# Nanobody design against a bacterial 2-iminobutanoate/2-iminopropanoate deaminase

The target is a bacterial 2-iminobutanoate/2-iminopropanoate deaminase. Its site comprises a helix, the turn that follows it and nearby loops. All structures and binding effects here are computed predictions, not measurements.

Target sequence: MSHHRHAVTAIEAPAAIGPYSHAVRTGGLLFCSGQIPLDPSSGELVGASPGEQARQCLENLAAVCAAGGAGLADAVQVTVYLTDMGAFAEVNEVYAGFFEGDPPARVAIGVAALPKGAQVEVAAVVALPDE

Starting nanobody: QVQLQESGGGLVQAGGSLRLSCAASGTTLKLFLSGWYRQAPGKERELVASILRAGGTNYADSVKGRFTISRDNAKNTVYLQMNSLKPEDTAVYYCAVRNVLLSIRDPKARYWGQGTQVTVSS

The two are predicted to dock like this:
């Protein structure tokens, strides 16, 4: 049985730093790769605090959603990875500013490490508009 | 009540330069994908250039190396510097912005300017 999947490249998001697509669309959903807080121009890690890093992650994720033909408000699930759960309240405060109305389903989880020494990574599954 | 005001269009000889400006009011453009589109008579409107933030730019192949999009957050303004203009660049140029936090189907997600004419004589 064949399946249809389409890779999405987001020019306004940081370039991929490994063997992955910014997102893949299939079955009316957009599966977004995790975003660490890279600056989209320089590709360097930015943000001195977990809150600043979360902001950059969410802005990068919003650019990926836009490239897929959606907006961040179309997210149905968001996963937040933290290297220090002690930063959860700080990250949560920033996160709340990115969603109006009913927020998406969410997972927040502590991990041992993230790429490039990032403190925060954010991934999403996003509902696409009907064709 | 977001409004976009374009300026800087006009008549210019081939090889010349123009700088278009798009000043936004009623919002700040930080999380807006801002862009310039153009429409020549009898043709579909096409994307020329877009910018979400510093380093997040995109250009149509036909204008790469000649046009530069930029923005000044303090002035809430997006610019298109057009160099080495050709007669084929003749069109009405529209500024448009799209809030990337919202669904594209949200009526508050996208706004258009009124357009500014660019005419390049040979």

Numbering is sequential along each chain, not an antibody scheme. The site includes the target's Glu12, the helix face from Glu59 to Ala66, the stretch from Ala70 to Asp74, and Phe98. Each step mutates the parent sequence, the best nanobody so far, and is compared with it. Mutated residues are always the nanobody's, and the residues they contact are the target's.

Step 1. Tyrosine goes in place of Lys30, a CDR1 residue that only grazes the target's Arg55 and Glu59. Predicted binding is much weaker, and the parent stays. The variant has no reliable pose. Lysine's positive charge near Glu59 may matter more than its light contact suggests.

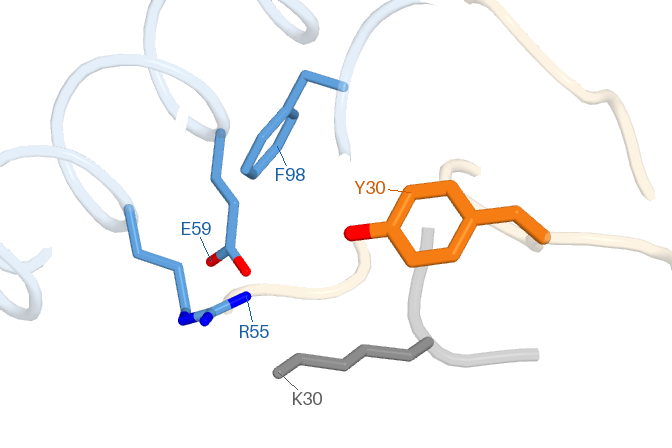
Tyrosine in place of Lys30, overlaid on the parent pose near Arg55 and Glu59, with the old side chain gray, the new one orange and target residues blue. Throughout, dashed lines are the polar contacts of just the one model drawn; the discussion ignores those that don't recur across predictions.

Step 2. Arginine in place of Leu52 (CDR2) comes with asparagine in place of Ile104 (CDR3). Leu52 rests against Glu12 and Ala63, while Ile104 brushes Gly69, Asp74 and Pro129. The pair is predicted to destabilize the complex greatly and is dropped. No dependable arrangement emerges, and either exchange of a hydrophobic side chain for a polar one could be responsible.

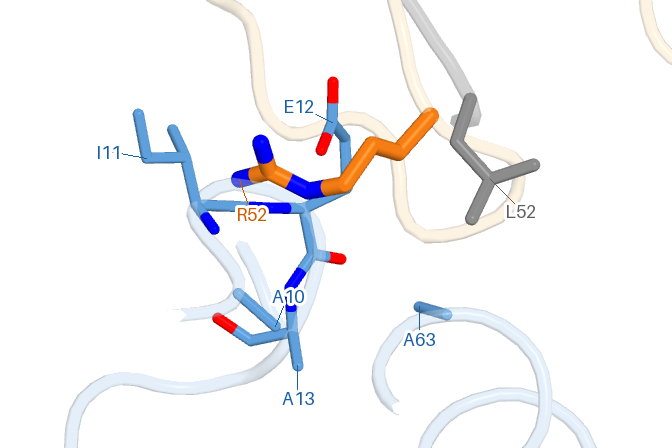
Arginine in place of Leu52, overlaid on the parent pose near Glu12 and Ala63.

Step 3. The mutation is serine in place of Arg98, a CDR3 residue that lies against Ala66 and hydrogen-bonds to the backbone of Ala66 and Ala70. It is expected to hurt badly and is discarded. The nanobody's position becomes uncertain, probably because serine cannot reach the backbone carbonyls at the helix end.

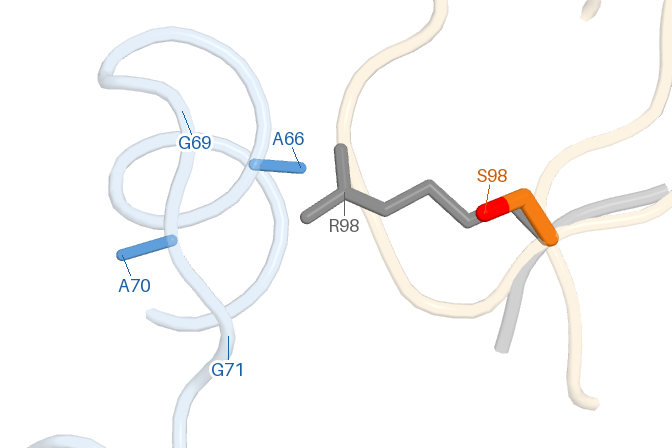
Serine in place of Arg98, overlaid on the parent pose near Ala66 and Ala70.

Step 4. CDR1 receives proline in place of Leu31, which contacts Glu59, and isoleucine in place of Leu33, which contacts Glu12. Predicted binding is weaker, so neither is kept. The pose is unreliable. Proline restricts the backbone and isoleucine branches close to it, so either might distort the loop.

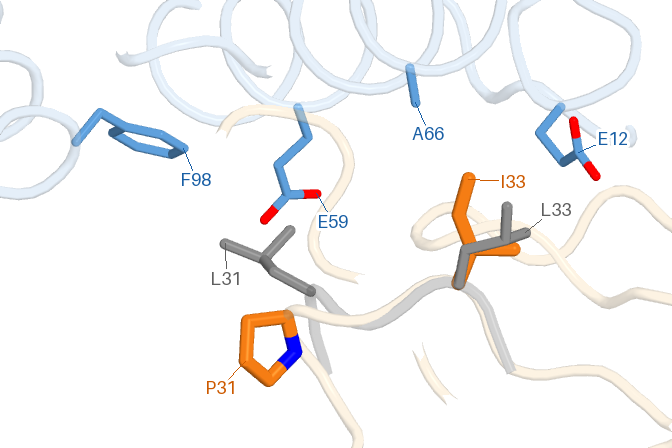
Proline in place of Leu31 and isoleucine in place of Leu33, overlaid on the parent pose near Glu12 and Glu59.

Step 5. Aspartate goes in place of Ser50, which hydrogen-bonds to Glu12 from CDR2. This is predicted to be very harmful and is rejected. No convincing complex forms, plausibly because a hydrogen-bond donor has become a negative charge facing another.

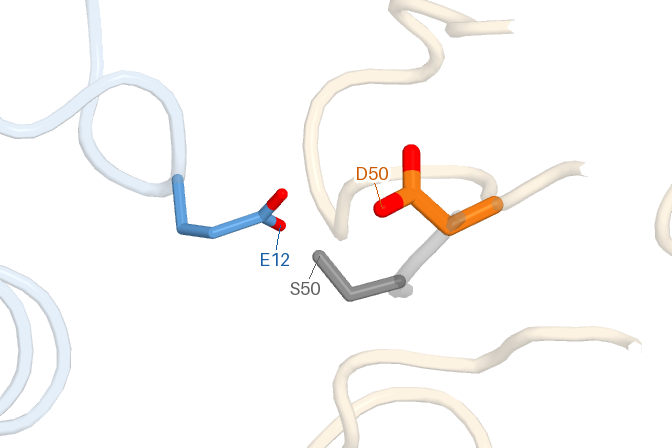
Aspartate in place of Ser50, with the target's Glu12.

Step 6. Glutamate in place of Lys30, near Glu59, accompanies serine in place of Leu101. That CDR3 leucine sits against Leu72 and Phe98 and makes a backbone hydrogen bond with Ala73. The pair is predicted to weaken binding sharply, and the parent stands. The placement is unresolved. Charge repulsion and lost hydrophobic contact are both plausible causes.

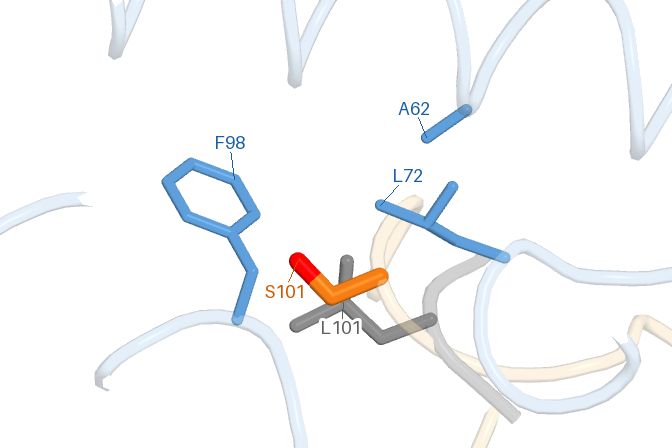
Serine in place of Leu101, with Ala62, Leu72 and Phe98.

Step 7. Glycine is tried in place of Arg98, the partner of Ala66 and Ala70. Predicted binding is far weaker, and the mutation is dropped. As with serine, no trustworthy pose remains, suggesting that arginine's reach and hydrogen-bond donors help anchor the nanobody.

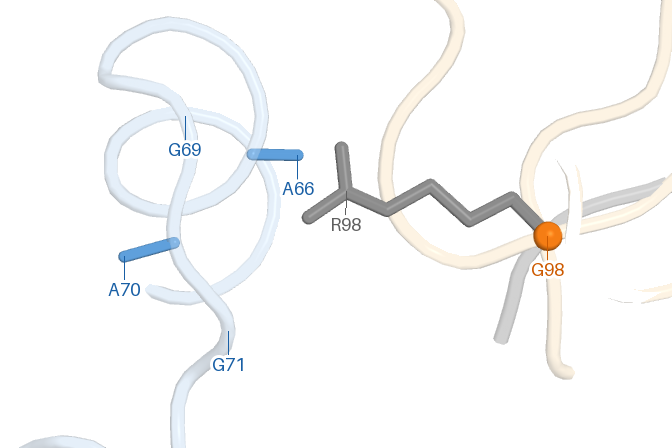
Glycine in place of Arg98, overlaid on the parent pose near Ala66 and Ala70.

Step 8. Isoleucine goes in place of Val100, a CDR3 residue that covers Ala62 and Ala66 and hydrogen-bonds backbone to backbone with Leu72. Predicted binding is stronger, and this becomes the parent sequence. Isoleucine keeps those contacts, and its extra carbon probably fills the space over the small alanines better. The nanobody's Ile104 gains a backbone hydrogen bond to Asp74, though its Arg53 loses a salt bridge with Glu59.

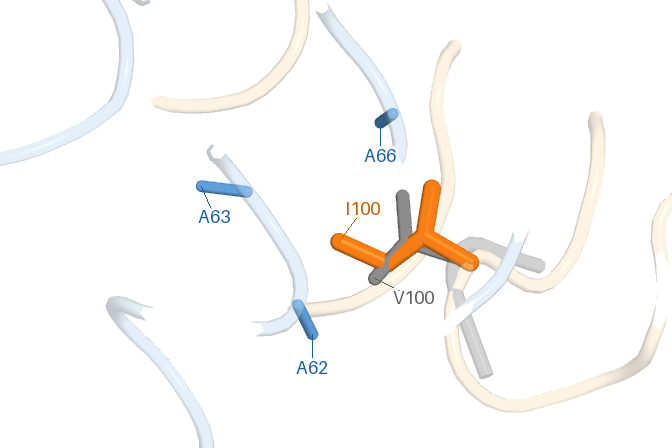
Isoleucine in place of Val100, with Ala62, Ala63 and Ala66.

Step 9. The mutation is phenylalanine in place of Leu101, which contacts Leu72, Ala73 and Phe98. It is expected to hurt and is not kept. The ring retains Ala73 and Phe98 but trades Leu72 for Glu59 and Ala62. Meanwhile, the nanobody's Lys30 loses a salt bridge with Glu59, Leu31 leaves Glu59, and Leu52 leaves Ala63. The larger side chain may shift the neighboring loops.

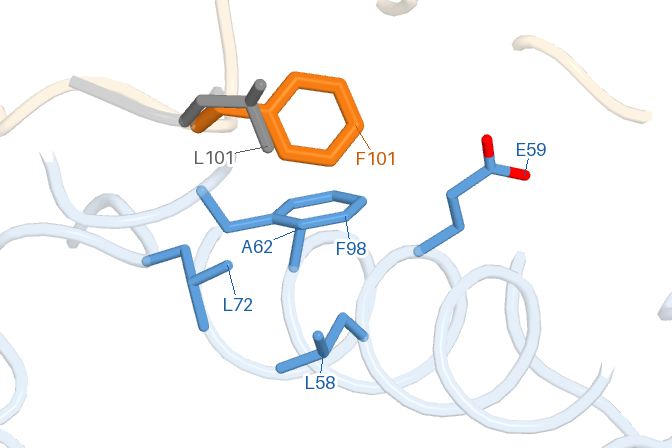
Phenylalanine in place of Leu101, with Glu59, Ala62, Leu72 and Phe98.

Step 10. CDR2 receives glycine in place of Leu52, which touches Glu12 and Ala63, and serine in place of Ala54, which has no steady contact. The pair is predicted to weaken binding, and the parent remains. Gly52 hardly reaches Glu12, while Ser54 hydrogen-bonds to it and meets Pro40. The nanobody's Ile104 loses its bond to Asp74, so gains in CDR2 may come at CDR3's expense.

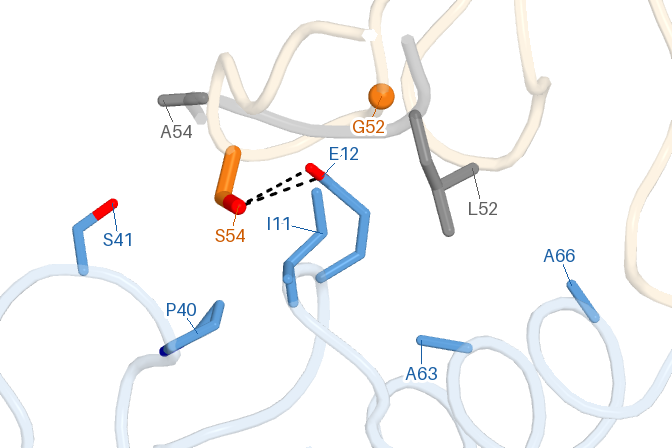
Glycine in place of Leu52 and serine in place of Ala54, with Glu12, Pro40 and Ala63.

Step 11. Serine goes in place of Ala54 alone, at a position without a lasting contact. This is predicted to be very harmful and is discarded. Ser54 forms hydrogen bonds with Ile11 and Glu12, but the nanobody's Leu52 leaves Ala63 and Ile104 again loses its bond to Asp74. The contacts do not readily explain so large a penalty.

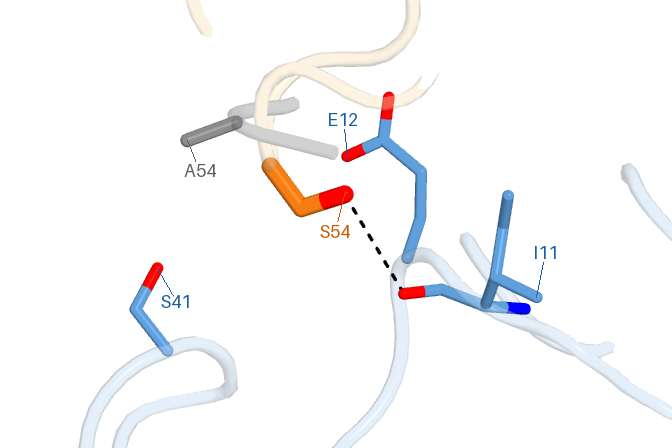
Serine in place of Ala54, with Ile11, Glu12 and Ser41.

Step 12. Glycine is tried in place of the same loosely placed Ala54. It is predicted to be harmless, with no gain, so alanine stays. Glycine makes no steady contact either, suggesting that the methyl group contributes little.

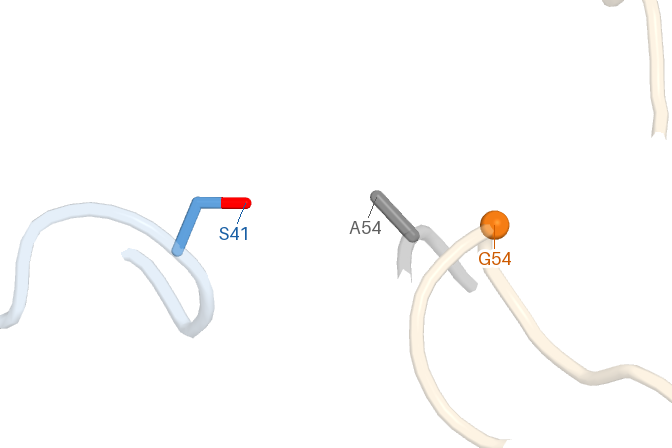
Glycine in place of Ala54, with Ser41.

Step 13. Glycine in place of Leu52 is combined with phenylalanine in place of Leu101. The leucines contact Glu12 and Ala63, and Leu72, Ala73 and Phe98, respectively. Together the mutations are predicted to strengthen binding, and both enter the parent sequence.

Phe101 lies against Glu59, Ala62 and Phe98 and keeps the Ala73 bond, while Gly52 only skims Glu12. The nanobody's Arg53 gains a backbone hydrogen bond to Glu12 and Arg98 engages Ala66, although Lys30 and Leu31 lose Glu59. Since phenylalanine alone is predicted to hurt, glycine may let CDR2 settle around Glu12 in the pose the ring requires.

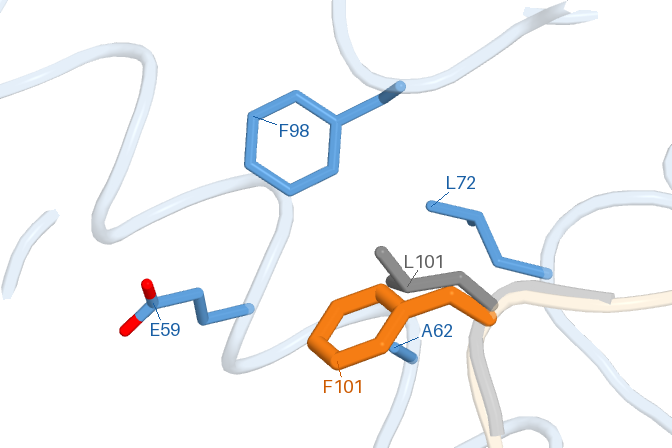
Phenylalanine in place of Leu101, with Glu59, Ala62, Leu72 and Phe98.

Step 14. Glycine goes in place of Phe101, which contacts Glu59, Ala62, Ala73 and Phe98. This is predicted to destabilize the complex severely and is rejected. No credible pose is found, probably because the hydrophobic patch is left uncovered and CDR3 becomes more flexible.

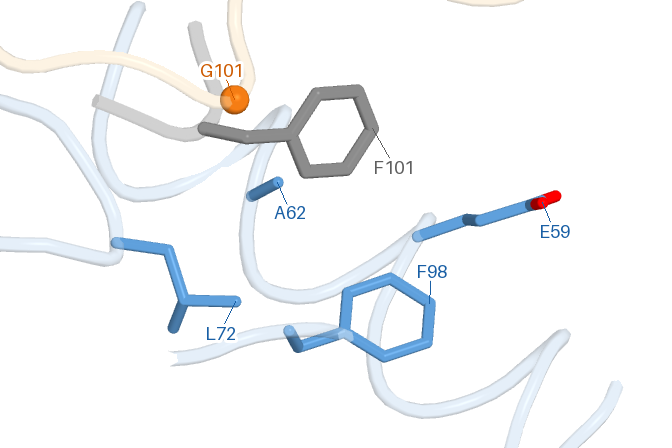
Glycine in place of Phe101, with Glu59, Ala62, Leu72 and Phe98.

Step 15. Leucine in place of Gly52 comes with serine in place of Ala54. Gly52 grazes Glu12, and the Ala54 backbone now hydrogen-bonds to it. Predicted binding is much weaker, and the parent holds. Leu52 meets Glu12 and Pro40, but Ser54 has no steady contact, and the nanobody's Arg53, Gly55 and Gly56 lose their backbone bonds to Glu12. Either mutation could disrupt this cradle around the glutamate.

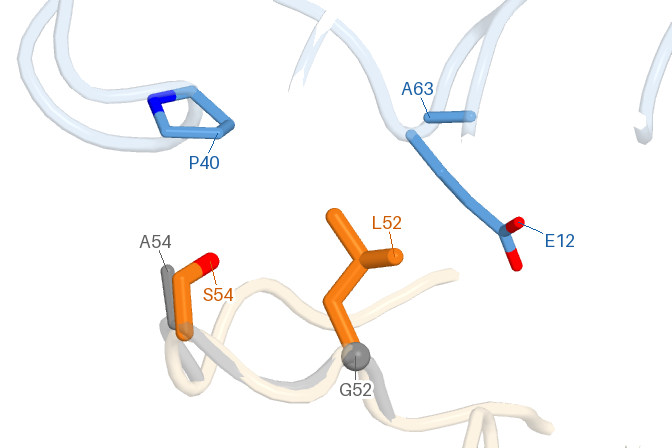
Leucine in place of Gly52 and serine in place of Ala54, with the old binder overlaid on the new pose near Glu12 and Pro40.

Step 16. CDR3 receives phenylalanine in place of Ile100, which contacts Ala62, Ala66 and Leu72, and leucine in place of Ser103, which hydrogen-bonds to Asp74. The pair is expected to hurt greatly and is dropped. The binding mode is uncertain. The ring may crowd the helix, and leucine cannot replace serine's hydroxyl.

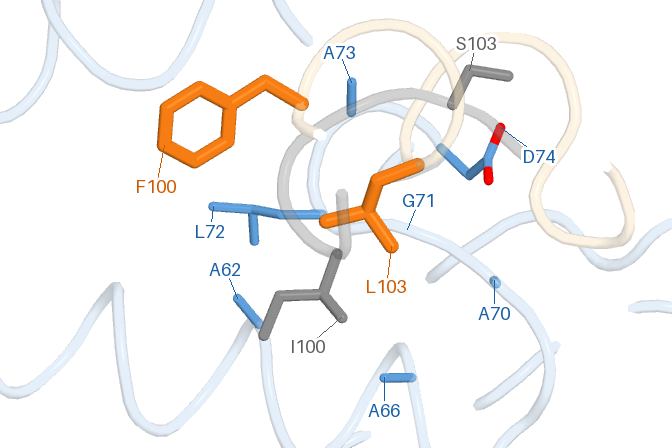
Phenylalanine in place of Ile100 and leucine in place of Ser103, overlaid on the parent pose near Ala62, Ala66 and Asp74.

Step 17. Tyrosine in place of Arg53 accompanies aspartate in place of Ile104. In this parent, Arg53 has a salt bridge with Glu59 and a backbone bond to Glu12. Ile104 touches Pro129 and bonds to Asp74 through its backbone. Predicted binding is far weaker, so neither is kept. The pose is unresolved, perhaps because both mutations make the charge less favorable beside acidic target residues.

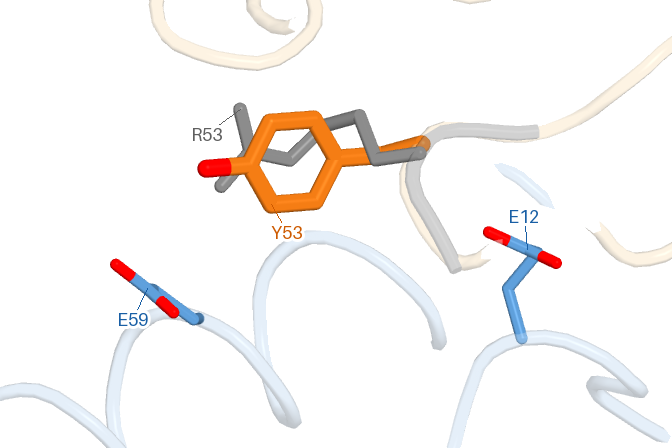
Tyrosine in place of Arg53, overlaid on the parent pose near Glu12 and Glu59.

Step 18. Tyrosine goes in place of Gly56, whose CDR2 backbone hydrogen-bonds to Glu12. Predicted binding is about the same, and glycine stays. Tyrosine preserves that bond, lies against Ile11 and Glu12, and hydrogen-bonds to the Pro40 backbone. The added contacts bring no evident benefit.

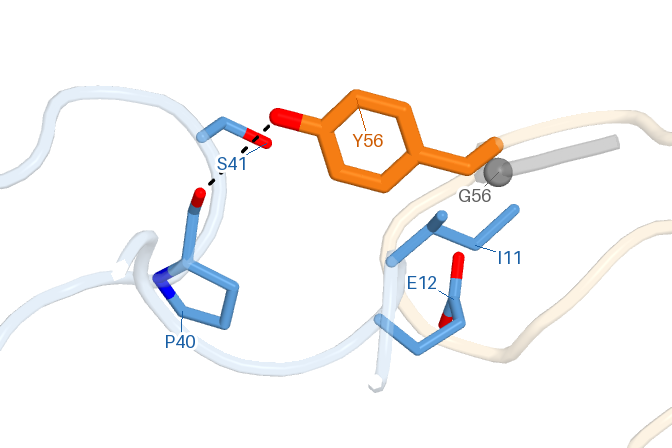
Tyrosine in place of Gly56, with Ile11, Glu12 and Pro40.

The best design comes from step 13 and carries Gly52, Ile100 and Phe101. Its predicted binding is much stronger than that of the starting nanobody, and its modelled interface is well defined.

Final nanobody: QVQLQESGGGLVQAGGSLRLSCAASGTTLKLFLSGWYRQAPGKERELVASIGRAGGTNYADSVKGRFTISRDNAKNTVYLQMNSLKPEDTAVYYCAVRNIFLSIRDPKARYWGQGTQVTVSS

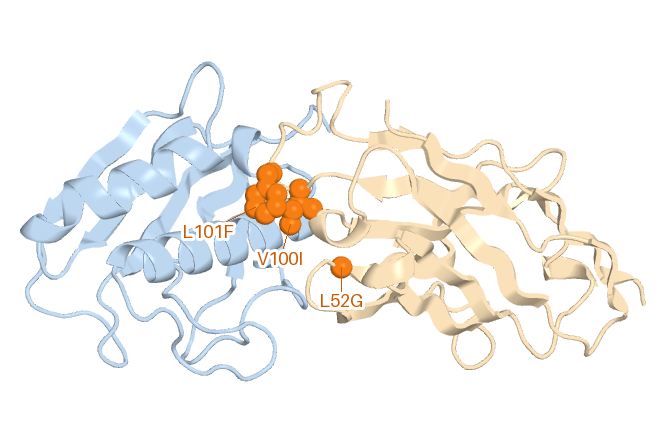
The final complex, with the target pale blue, the nanobody pale orange and side chains that differ from the start as orange spheres.

The predictions favor a CDR3 that follows the target's helix and the stretch after it. This means arginine at 98 to reach the Ala66 and Ala70 backbone, isoleucine at 100 over Ala62 and Ala66, and a large hydrophobic residue at 101 against Phe98. Phenylalanine there is favored only together with Gly52. The nanobody's Ser103 and Ile104 hold Asp74, though neither is tested alone.

In CDR2, the predictions favor a backbone at positions 53 to 56 that cradles Glu12, with Arg53 pairing with Glu59. They argue against short side chains at 98, glycine at 101, serine at 54, tyrosine at 30 and an acidic residue at 50, facing Glu12.